# Substitutions in a minibinder against an HTH marR-type domain-containing protein

Target, HTH marR-type domain-containing protein: MRRRMLAQLEPWGITPHHARALRCIGETDRARLRDVADRLRIAARSATEVVDALQEKGLVTREPDPLDRRATLVSPTEDGRRLVEAIDAARAERNAEFFGALTAQDRATLHRILGSLPVE

Starting minibinder: MSIKELFALSIAKKAGVKSKDRKKVVRKFLEYAKENDLDDLTLPNEDSGESILVEFDDDGKGMTVYRKKNGKIIKKKYLSLKTLKKLLKQ

Predicted complex (target, then binder):
């Protein structure tokens, strides 16, 4: 099961950390580089390095924000979008296998428990 | 203690697993997580179109819990090791 997800990444030579960043970019309309850093909880330099790697692999593009000279907009390429779709499918299969061994009531209980974790 | 370990303990406690049995539950979860390189979990709610996404930090120091509806994040919260440890004392 975990081999399916890694198998999607292997042809592109990216890590699961890179894939997490790519998914973040794909989920965010007009993602700024700082949005990626904030979502991943990493330093700005680290976000630049991850985006550089994704761009070198042809998975994202970036362009300056014309309204804010210090901002960079990042978006997926067509290859990046296709890879995100493949990653999401592999993740859905993993989640279905993990949770498929539970009853519907057990899944509802977990949903309630996760929803009750403290707000801070 | 890692964020995944505290997560599993917190879930087991909230699910009513008795204190004496929690180590077994945690051990099983950690074995699953290692075998699957588990960085996140998505728990769908079959009845509402909502889902809960838990993302574990790469450094093991915390996790982010998102509530999503129709693919959009509608709420998020961050839980550090310190916060989860505090919850377990209650």
């Amino acid at each position: 099961m975990r081999r399916r997800m890694l198998a999607q990444l292997e042809p592109w030579g990216i890590t699961p950390h890179h894939a997490r960043a790519l998914r973040c970019i794909g989920e965010t309309d007009r993602a700024r580089l700082r949005d990626v850093a904030d979502r991943l909880r990493i330093a700005a330099r680290s976000a630049t390095e991850v985006v550089d790697a994704l761009q070198e692999k042809g998975l994202v593009t970036r362009e300056p924000d014309p309204l804010d000279r210090r901002a960079t907009l990042v978006s997926p390429t067509e290859d990046g979008r296709r890879l995100v779709e493949a990653i999401d499918a592999a993740r859905a299969e993993r989640n279905a296998e993990f949770f498929g061994a539970l009853t519907a009531q057990d899944r509802a209980t977990l949903h309630r428990i996760l929803g009750s974790l403290p707000v801070e | 203690m890692s964020i995944k370990e505290l997560f599993a303990l917190s879930i087991a406690k909230k699910a009513g697993v008795k204190s004496k049995d929690r180590k077994k539950v945690v051990r099983k979860f950690l074995e699953y997580a290692k075998e699957n390189d588990l960085d996140d979990l998505t728990l769908p709610n079959e009845d509402s179109g909502e889902s809960i996404l838990v993302e574990f930090d790469d450094d093991g120091k915390g996790m982010t819990v998102y509530r999503k509806k129709n693919g959009k994040i509608i709420k998020k919260k961050y839980l550090s090791l310190k916060t989860l440890k505090k919850l377990l004392k209650q």

Nothing was measured at the bench; all structures and changes in binding were a model's predictions.

## 1. Y32->F

Y32->F, in the binder's second helix, left predicted binding about the same. Either ring lay against target F98, so the hydroxyl appeared dispensable for that contact. Binder D37 also reached target P16, but the starting design remained the running best.

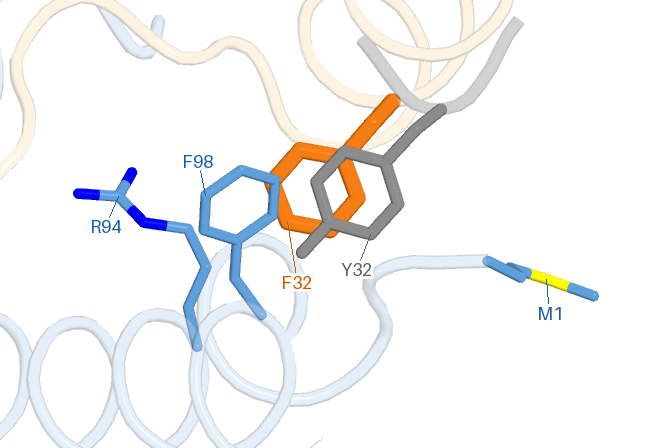
Y32->F near target M1, R94 and F98, with the old side chain gray, the new one orange and target residues blue. Dashes in these pictures mark polar contacts in a single prediction; some don't hold up in repeat predictions, and the text doesn't count them.

## 2. D39->Q, D58->L

With the loop substitutions D39->Q and D58->L, predicted affinity rose. Binder D39 had lacked a steady partner, whereas Q39 made a backbone hydrogen bond to target R20. Binder D58 had hydrogen-bonded to target H17 and formed a salt bridge with R20; leucine rested against both instead. Covering these side chains may have been worth more than polar bonds that compete with water, although neither substitution was tested alone. Both were carried forward.

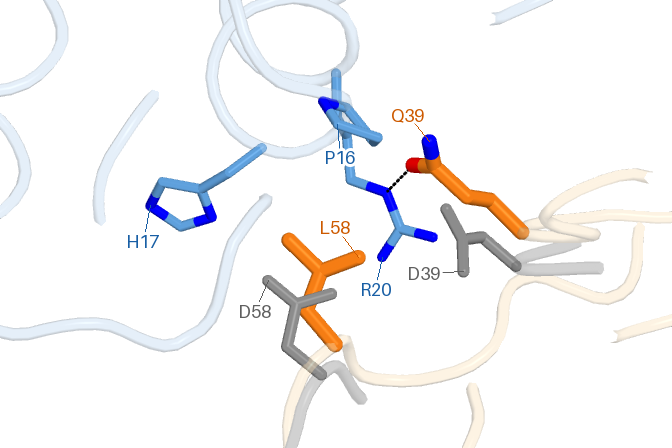
D58->L and D39->Q with target P16, H17 and R20.

## 3. T42->E, V65->I

T42->E in the first strand and V65->I in the third were together predicted to boost binding. Glutamate kept threonine's backbone hydrogen bond to target N95 and added a salt bridge with target R91. Valine had only grazed target L114, while the larger isoleucine settled against target L117. The charge pair, the hydrophobic contact or both could explain the gain. This mutant became the running best.

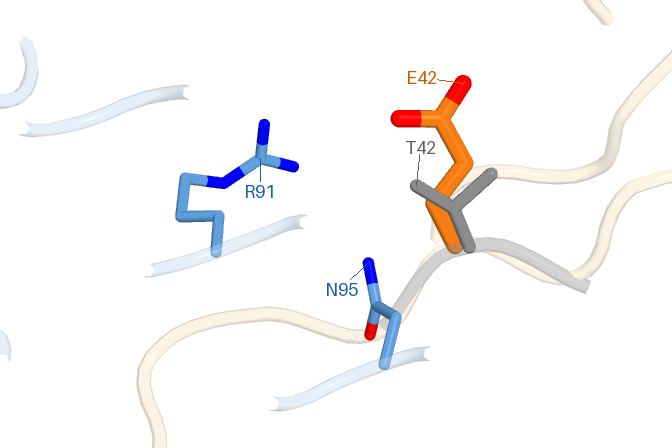
T42->E beside target R91 and N95.

## 4. L41->M, E42->D

The mutant carrying L41->M and E42->D, neighbors in the first strand, was predicted to bind worse. Leucine had touched target F98 and F99, but methionine met only F99. Aspartate preserved the bonds to target R91 and N95. Losing the F98 contact was a plausible cause, though the shorter acid could also have contributed. Neither substitution was kept.

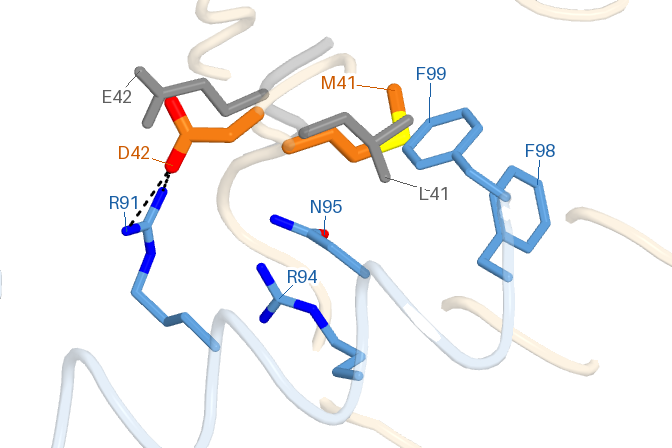
L41->M and E42->D among target R91, R94, N95, F98 and F99.

## 5. F29->W, E42->D, L43->F, L58->D

Combining F29->W in the second helix, E42->D and L43->F in the first strand, and L58->D in a loop made predicted affinity fall sharply. Binder W29 still met target F98, and binder F43 lay among target F99, L110, H111 and L114. Binder D58 recovered its polar bonds to target H17 and R20.

However, backbone hydrogen bonds disappeared between binder position 42 and target N95, and from binder Q39 and F56 to target R20. The bulkier rings may have displaced the binder, but no single substitution could be blamed. The running best stood.

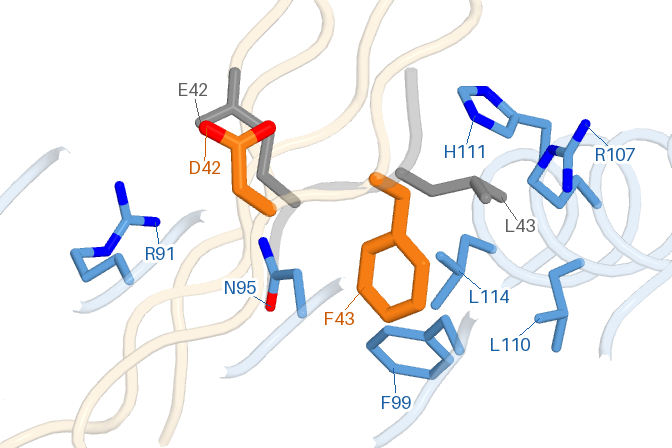
L43->F and E42->D with target R91, N95, F99, L110, H111 and L114.

## 6. K14->R, A15->M, E31->R, D37->E

Predicted binding improved with K14->R, A15->M, E31->R and D37->E. In the binder's first helix, A15 had scarcely reached target I113, whereas methionine extended across D106, L110 and I113. Binder R14 stayed on target I113 but lost lysine's contact with L117. In a loop, binder E37 leaned on target L6, while position 31 in the second helix had no steady partner before or after. Filling space along the target helix with methionine was an attractive but unisolated explanation. All four substitutions entered the running best.

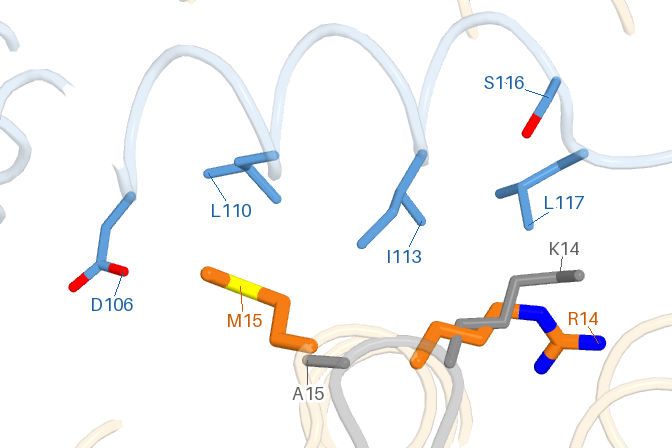
K14->R and A15->M facing target D106, L110, I113 and L117.

## 7. E35->K, Y78->R

E35->K in the second helix and Y78->R in the fourth strand made little difference to predicted affinity. Lysine gave up a backbone hydrogen bond to target R3 and lay beside target R2; arginine replaced tyrosine against target R41. Each brought positive charges together, perhaps tolerably because long side chains can turn their tips toward water. The pair was not retained.

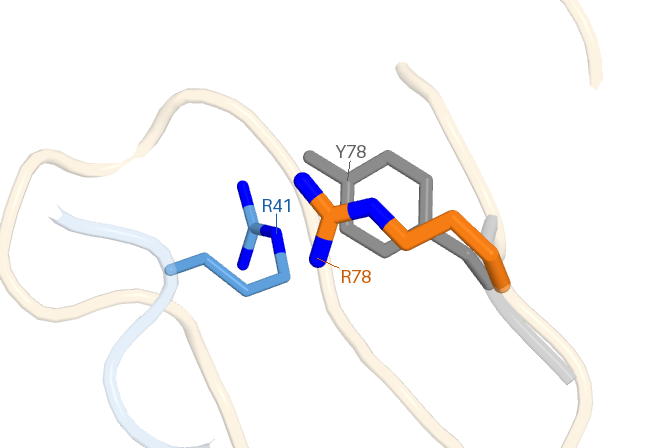
Y78->R next to target R41.

## 8. N45->D, T83->S

After N45->D in the first strand and T83->S in the third helix, predicted binding was essentially unchanged. Aspartate touched target H111 as asparagine had. Serine lost threonine's hydrogen bond and packing with target E120, and binder S80 also let go of E120. Those links may have mattered little, or been offset by new contacts such as a backbone hydrogen bond from binder E50 to target H111. The running best stayed in place.

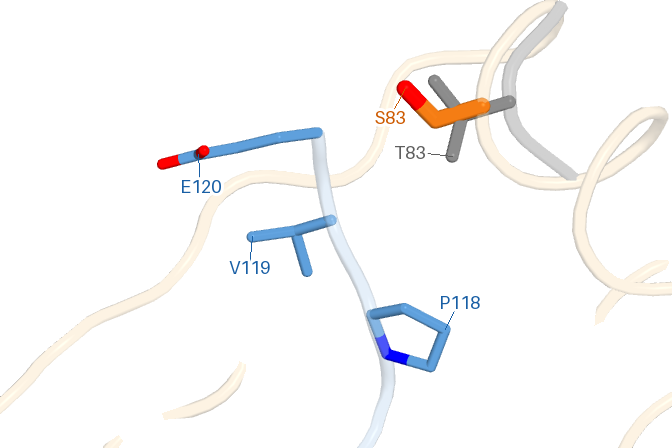
T83->S near target P118, V119 and E120.

## 9. N36->H, N45->S

The mutant with N36->H in the second helix and N45->S in the first strand was level with the running best by the score. Binder N36 had brushed target R3, and histidine merely skimmed target R2 and R94. Serine maintained the contact with target H111, suggesting that several small polar residues suited binder position 45. Neither substitution was adopted.

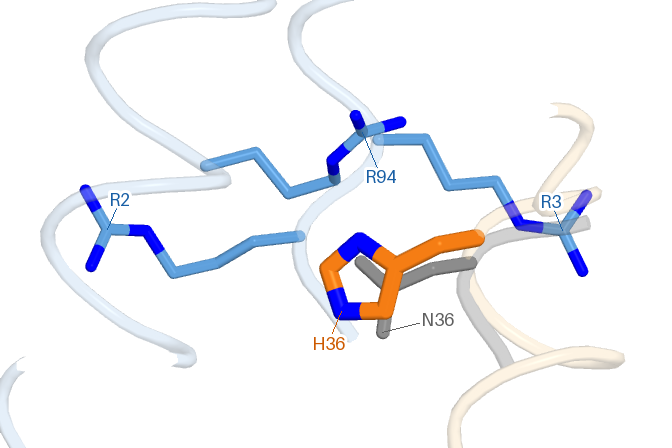
N36->H with target R2, R3 and R94.

## 10. E55->S

E55->S, in the second strand, was predicted to diminish binding. Glutamate had lain against target R20 and formed salt bridges with target R20 and R39. Serine offered only a hydrogen bond to R20. Short and neutral, it probably could not replace a carboxylate positioned between the arginines. The binder kept E55.

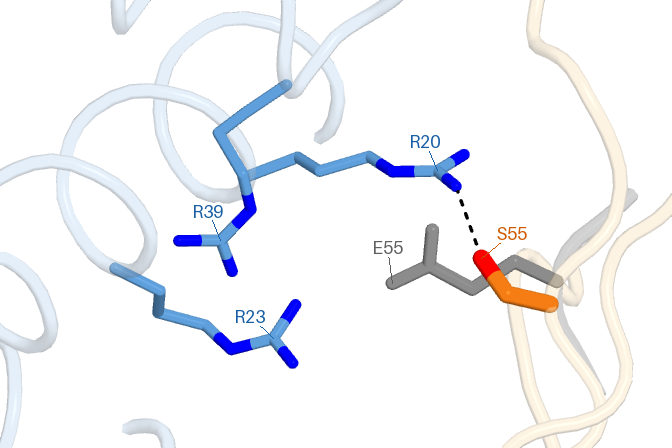
E55->S among target R20, R23 and R39.

## 11. Y32->F

Made on the current running best, Y32->F left predicted affinity about where it was. The second-helix ring stayed on target F98 and also met target R94. Elsewhere, binder Q39 gained a hydrogen bond to target R20, while binder E55 and L58 lost their packing against it. These shifts seemed to balance, and tyrosine was retained.

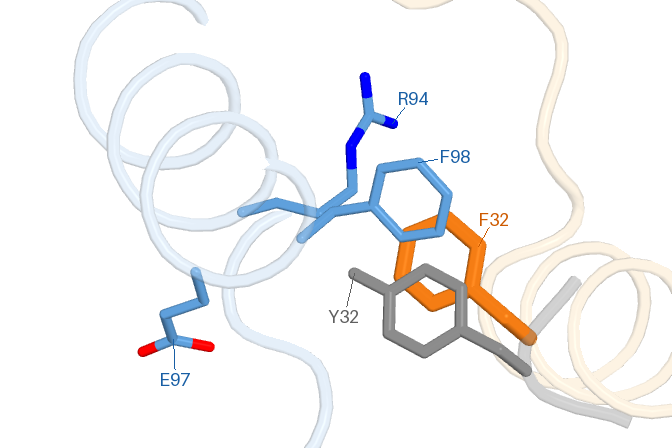
Y32->F beside target R94, E97 and F98.

## 12. F7->L

F7->L, in the first helix, had no clear effect on predicted binding. Phenylalanine had rested on target L114; the smaller leucine only grazed L114 and L117. Meanwhile, contact with target L110 passed from binder M15 to I11. Neighboring hydrophobic residues may have covered this patch well enough without the ring. The substitution was set aside.

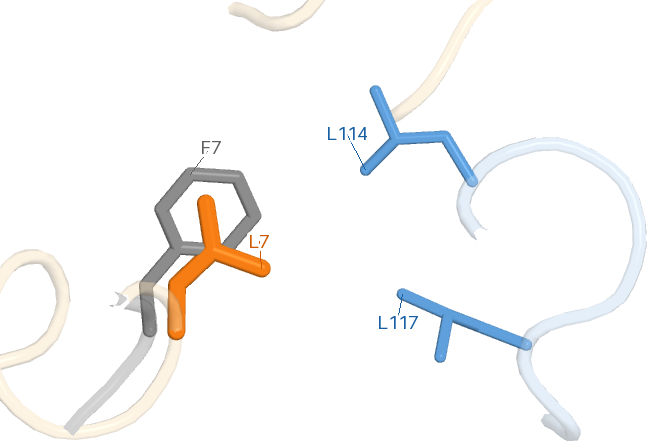
F7->L near target L114 and L117.

## 13. L58->F

The loop mutant L58->F was predicted to bind about as well as the running best. Phenylalanine kept leucine's contacts with target H17 and R20 and extended to target L40 and I42. However, hydrogen bonds from binder Q39 to target R20 and from binder S80 to target E120 were lost, possibly canceling any benefit of the wider contact. Leucine stayed.

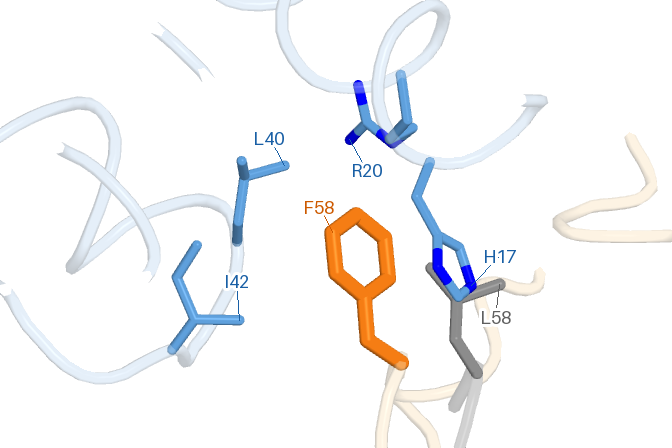
L58->F with target H17, R20, L40 and I42.

## 14. L38->M

Predicted affinity rose with L38->M, in the loop before the first strand. Both side chains lay against target R94, so their own contacts did not explain the gain. Nearby, binder Y32 gained packing against target R94 and E97 and a hydrogen bond to E97, although binder E42 and S80 lost backbone hydrogen bonds to the target. Flexible, unbranched methionine may have let the tyrosine settle closer. This mutant became the running best.

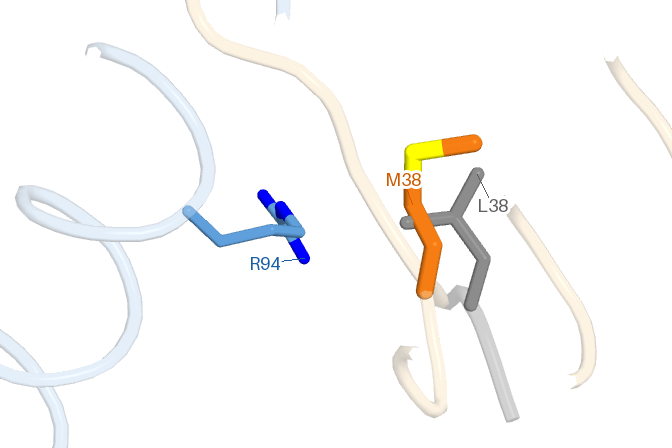
L38->M alongside target R94.

## 15. I11->S

I11->S, in the first helix, greatly reduced predicted binding. Isoleucine had pressed against target L114, while serine found no lasting partner. Other contacts along the helix went too: binder F7 with target L114, binder R14 with target I113, and binder M15 with target D106. The hydrophobic side chain therefore seemed to seat the whole helix against the target. I11 was preserved.

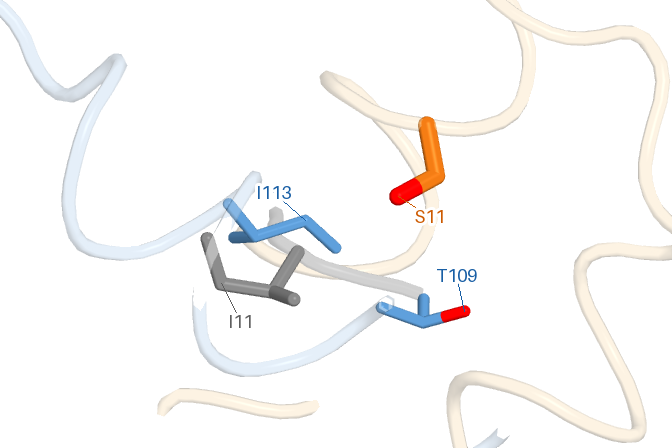
I11->S near target T109 and I113, with the old binder laid onto the new pose.

## 16. Q39->M, L43->I

Pairing Q39->M in a loop with L43->I in the first strand gave a mutant that was inferior by the score. Methionine kept the backbone hydrogen bond to target R20 and added contacts with target M5, L6 and P16. Isoleucine met the same target residues as leucine: F99, L110, H111 and L114. Binder Y32 lost its packing on target E97, but the contacts offered no clear explanation. Both substitutions were dropped.

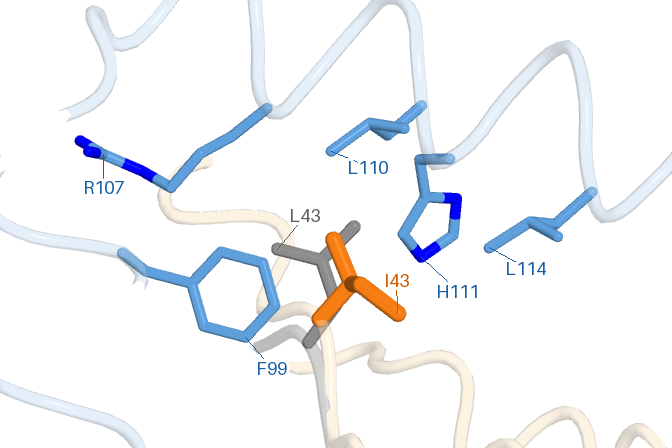
L43->I among target F99, R107, L110, H111 and L114.

## 17. Y32->L, L58->D

With Y32->L in the second helix and L58->D in a loop, the design was predicted to bind far worse. Binder L32 retained target F98 but lost tyrosine's packing and hydrogen bonds with target R94 and E97; binder M38 also left R94. Aspartate again bonded to target H17 and R20. Removing the ring, stripping water from the charged aspartate, or both may have been costly. L58->D had now featured in two large losses, though never alone. The running best was unchanged.

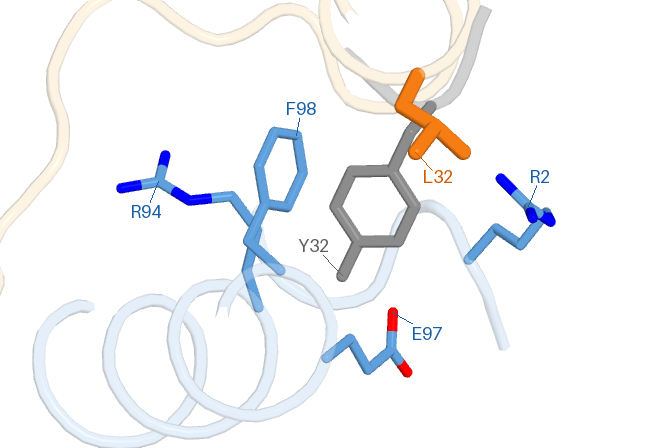
Y32->L with target R2, R94, E97 and F98.

## 18. L43->H, L58->T, K77->Q, Y78->I

Predicted affinity held roughly steady under L43->H, L58->T, K77->Q and Y78->I. In the first strand, histidine stayed against target F99, L110 and H111, lost L114, and hydrogen-bonded to the backbone of target R107. In the loop, threonine hydrogen-bonded to target H17 and R20. In the fourth strand, glutamine kept target L117 and V119 but lost the bond to G115, and isoleucine still met target R41. New polar bonds may have compensated for lost packing. None of the substitutions was carried forward.

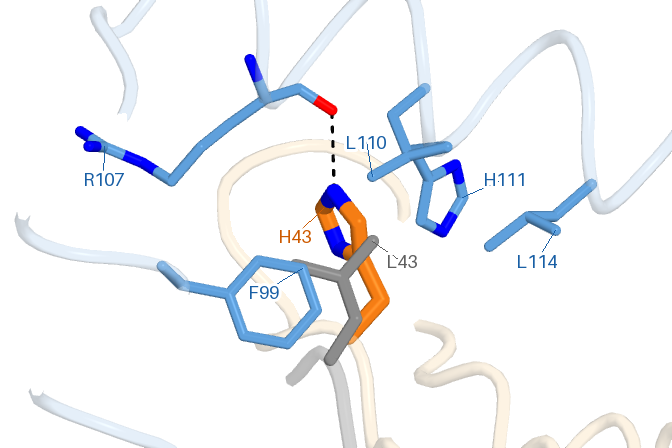
L43->H surrounded by target F99, R107, L110, H111 and L114.

## 19. Y32->F

Y32->F, now in the presence of binder M38, left predicted binding essentially unaltered. Phenylalanine could not make tyrosine's hydrogen bonds to target E97 and the R94 backbone, yet it still covered R94, E97 and F98. The ring thus appeared to matter more than the hydroxyl at this helix position. The running best kept tyrosine.

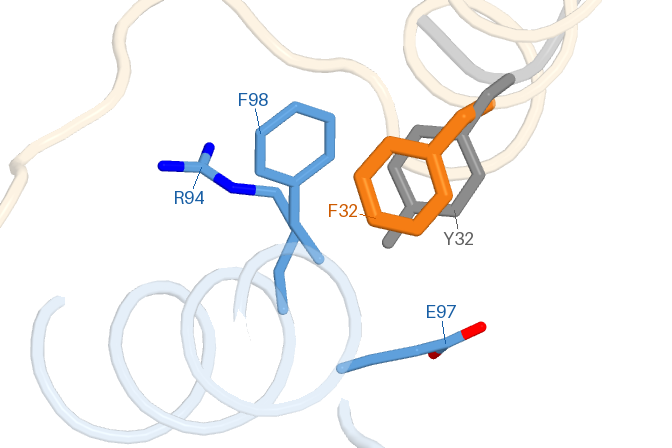
Y32->F against target R94, E97 and F98.

## The overall best design

Mutant 14 was the overall best, carrying K14->R, A15->M, E31->R, D37->E, L38->M, D39->Q, T42->E, D58->L and V65->I. It was predicted to bind far better than the starting design, and its interface was modelled with confidence.

Final sequence: MSIKELFALSIAKRMGVKSKDRKKVVRKFLRYAKENEMQDLELPNEDSGESILVEFDLDGKGMTIYRKKNGKIIKKKYLSLKTLKKLLKQ

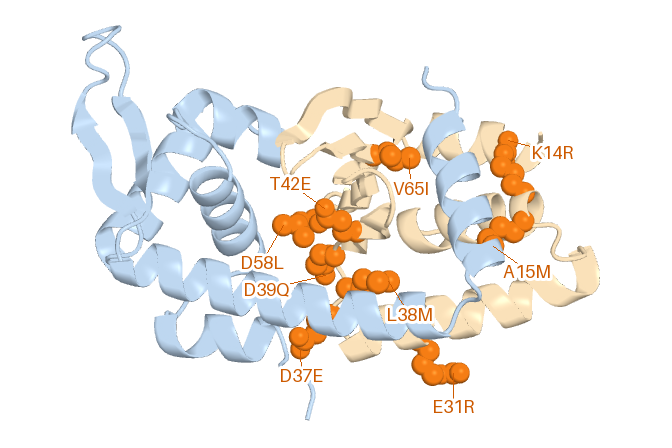
The final complex, with the target pale blue, the binder pale orange and side chains that differ from the start as orange spheres.

## What the predictions favored

The predictions favored hydrophobic cover for target L110, I113 and L114. Binder I11 was the clearest anchor, M15 arrived in a favorable group, and position 7 accepted phenylalanine or leucine. Around target R94, E97, F98 and F99, the favored arrangement had either tyrosine or phenylalanine at binder position 32, methionine at 38, and leucines at 41 and 43, although H43 was tolerated in combination.

Acidic side chains suited several target arginines: binder E55 paired with target R20 and R39, binder E42 with target R91, and the never-varied binder D40 with target R23, R91 and R94. Yet binder position 58, beside target H17 and R20, fared better in designs with uncharged leucine, phenylalanine or threonine, so an available salt bridge did not guarantee a predicted gain.

The predictions argued most directly against serine at binder positions 11 and 55. Aspartate at 42 or 58, leucine at 32, methionine at 39 or 41, tryptophan at 29, and isoleucine or phenylalanine at 43 also warranted caution, although that evidence came only from combined substitutions.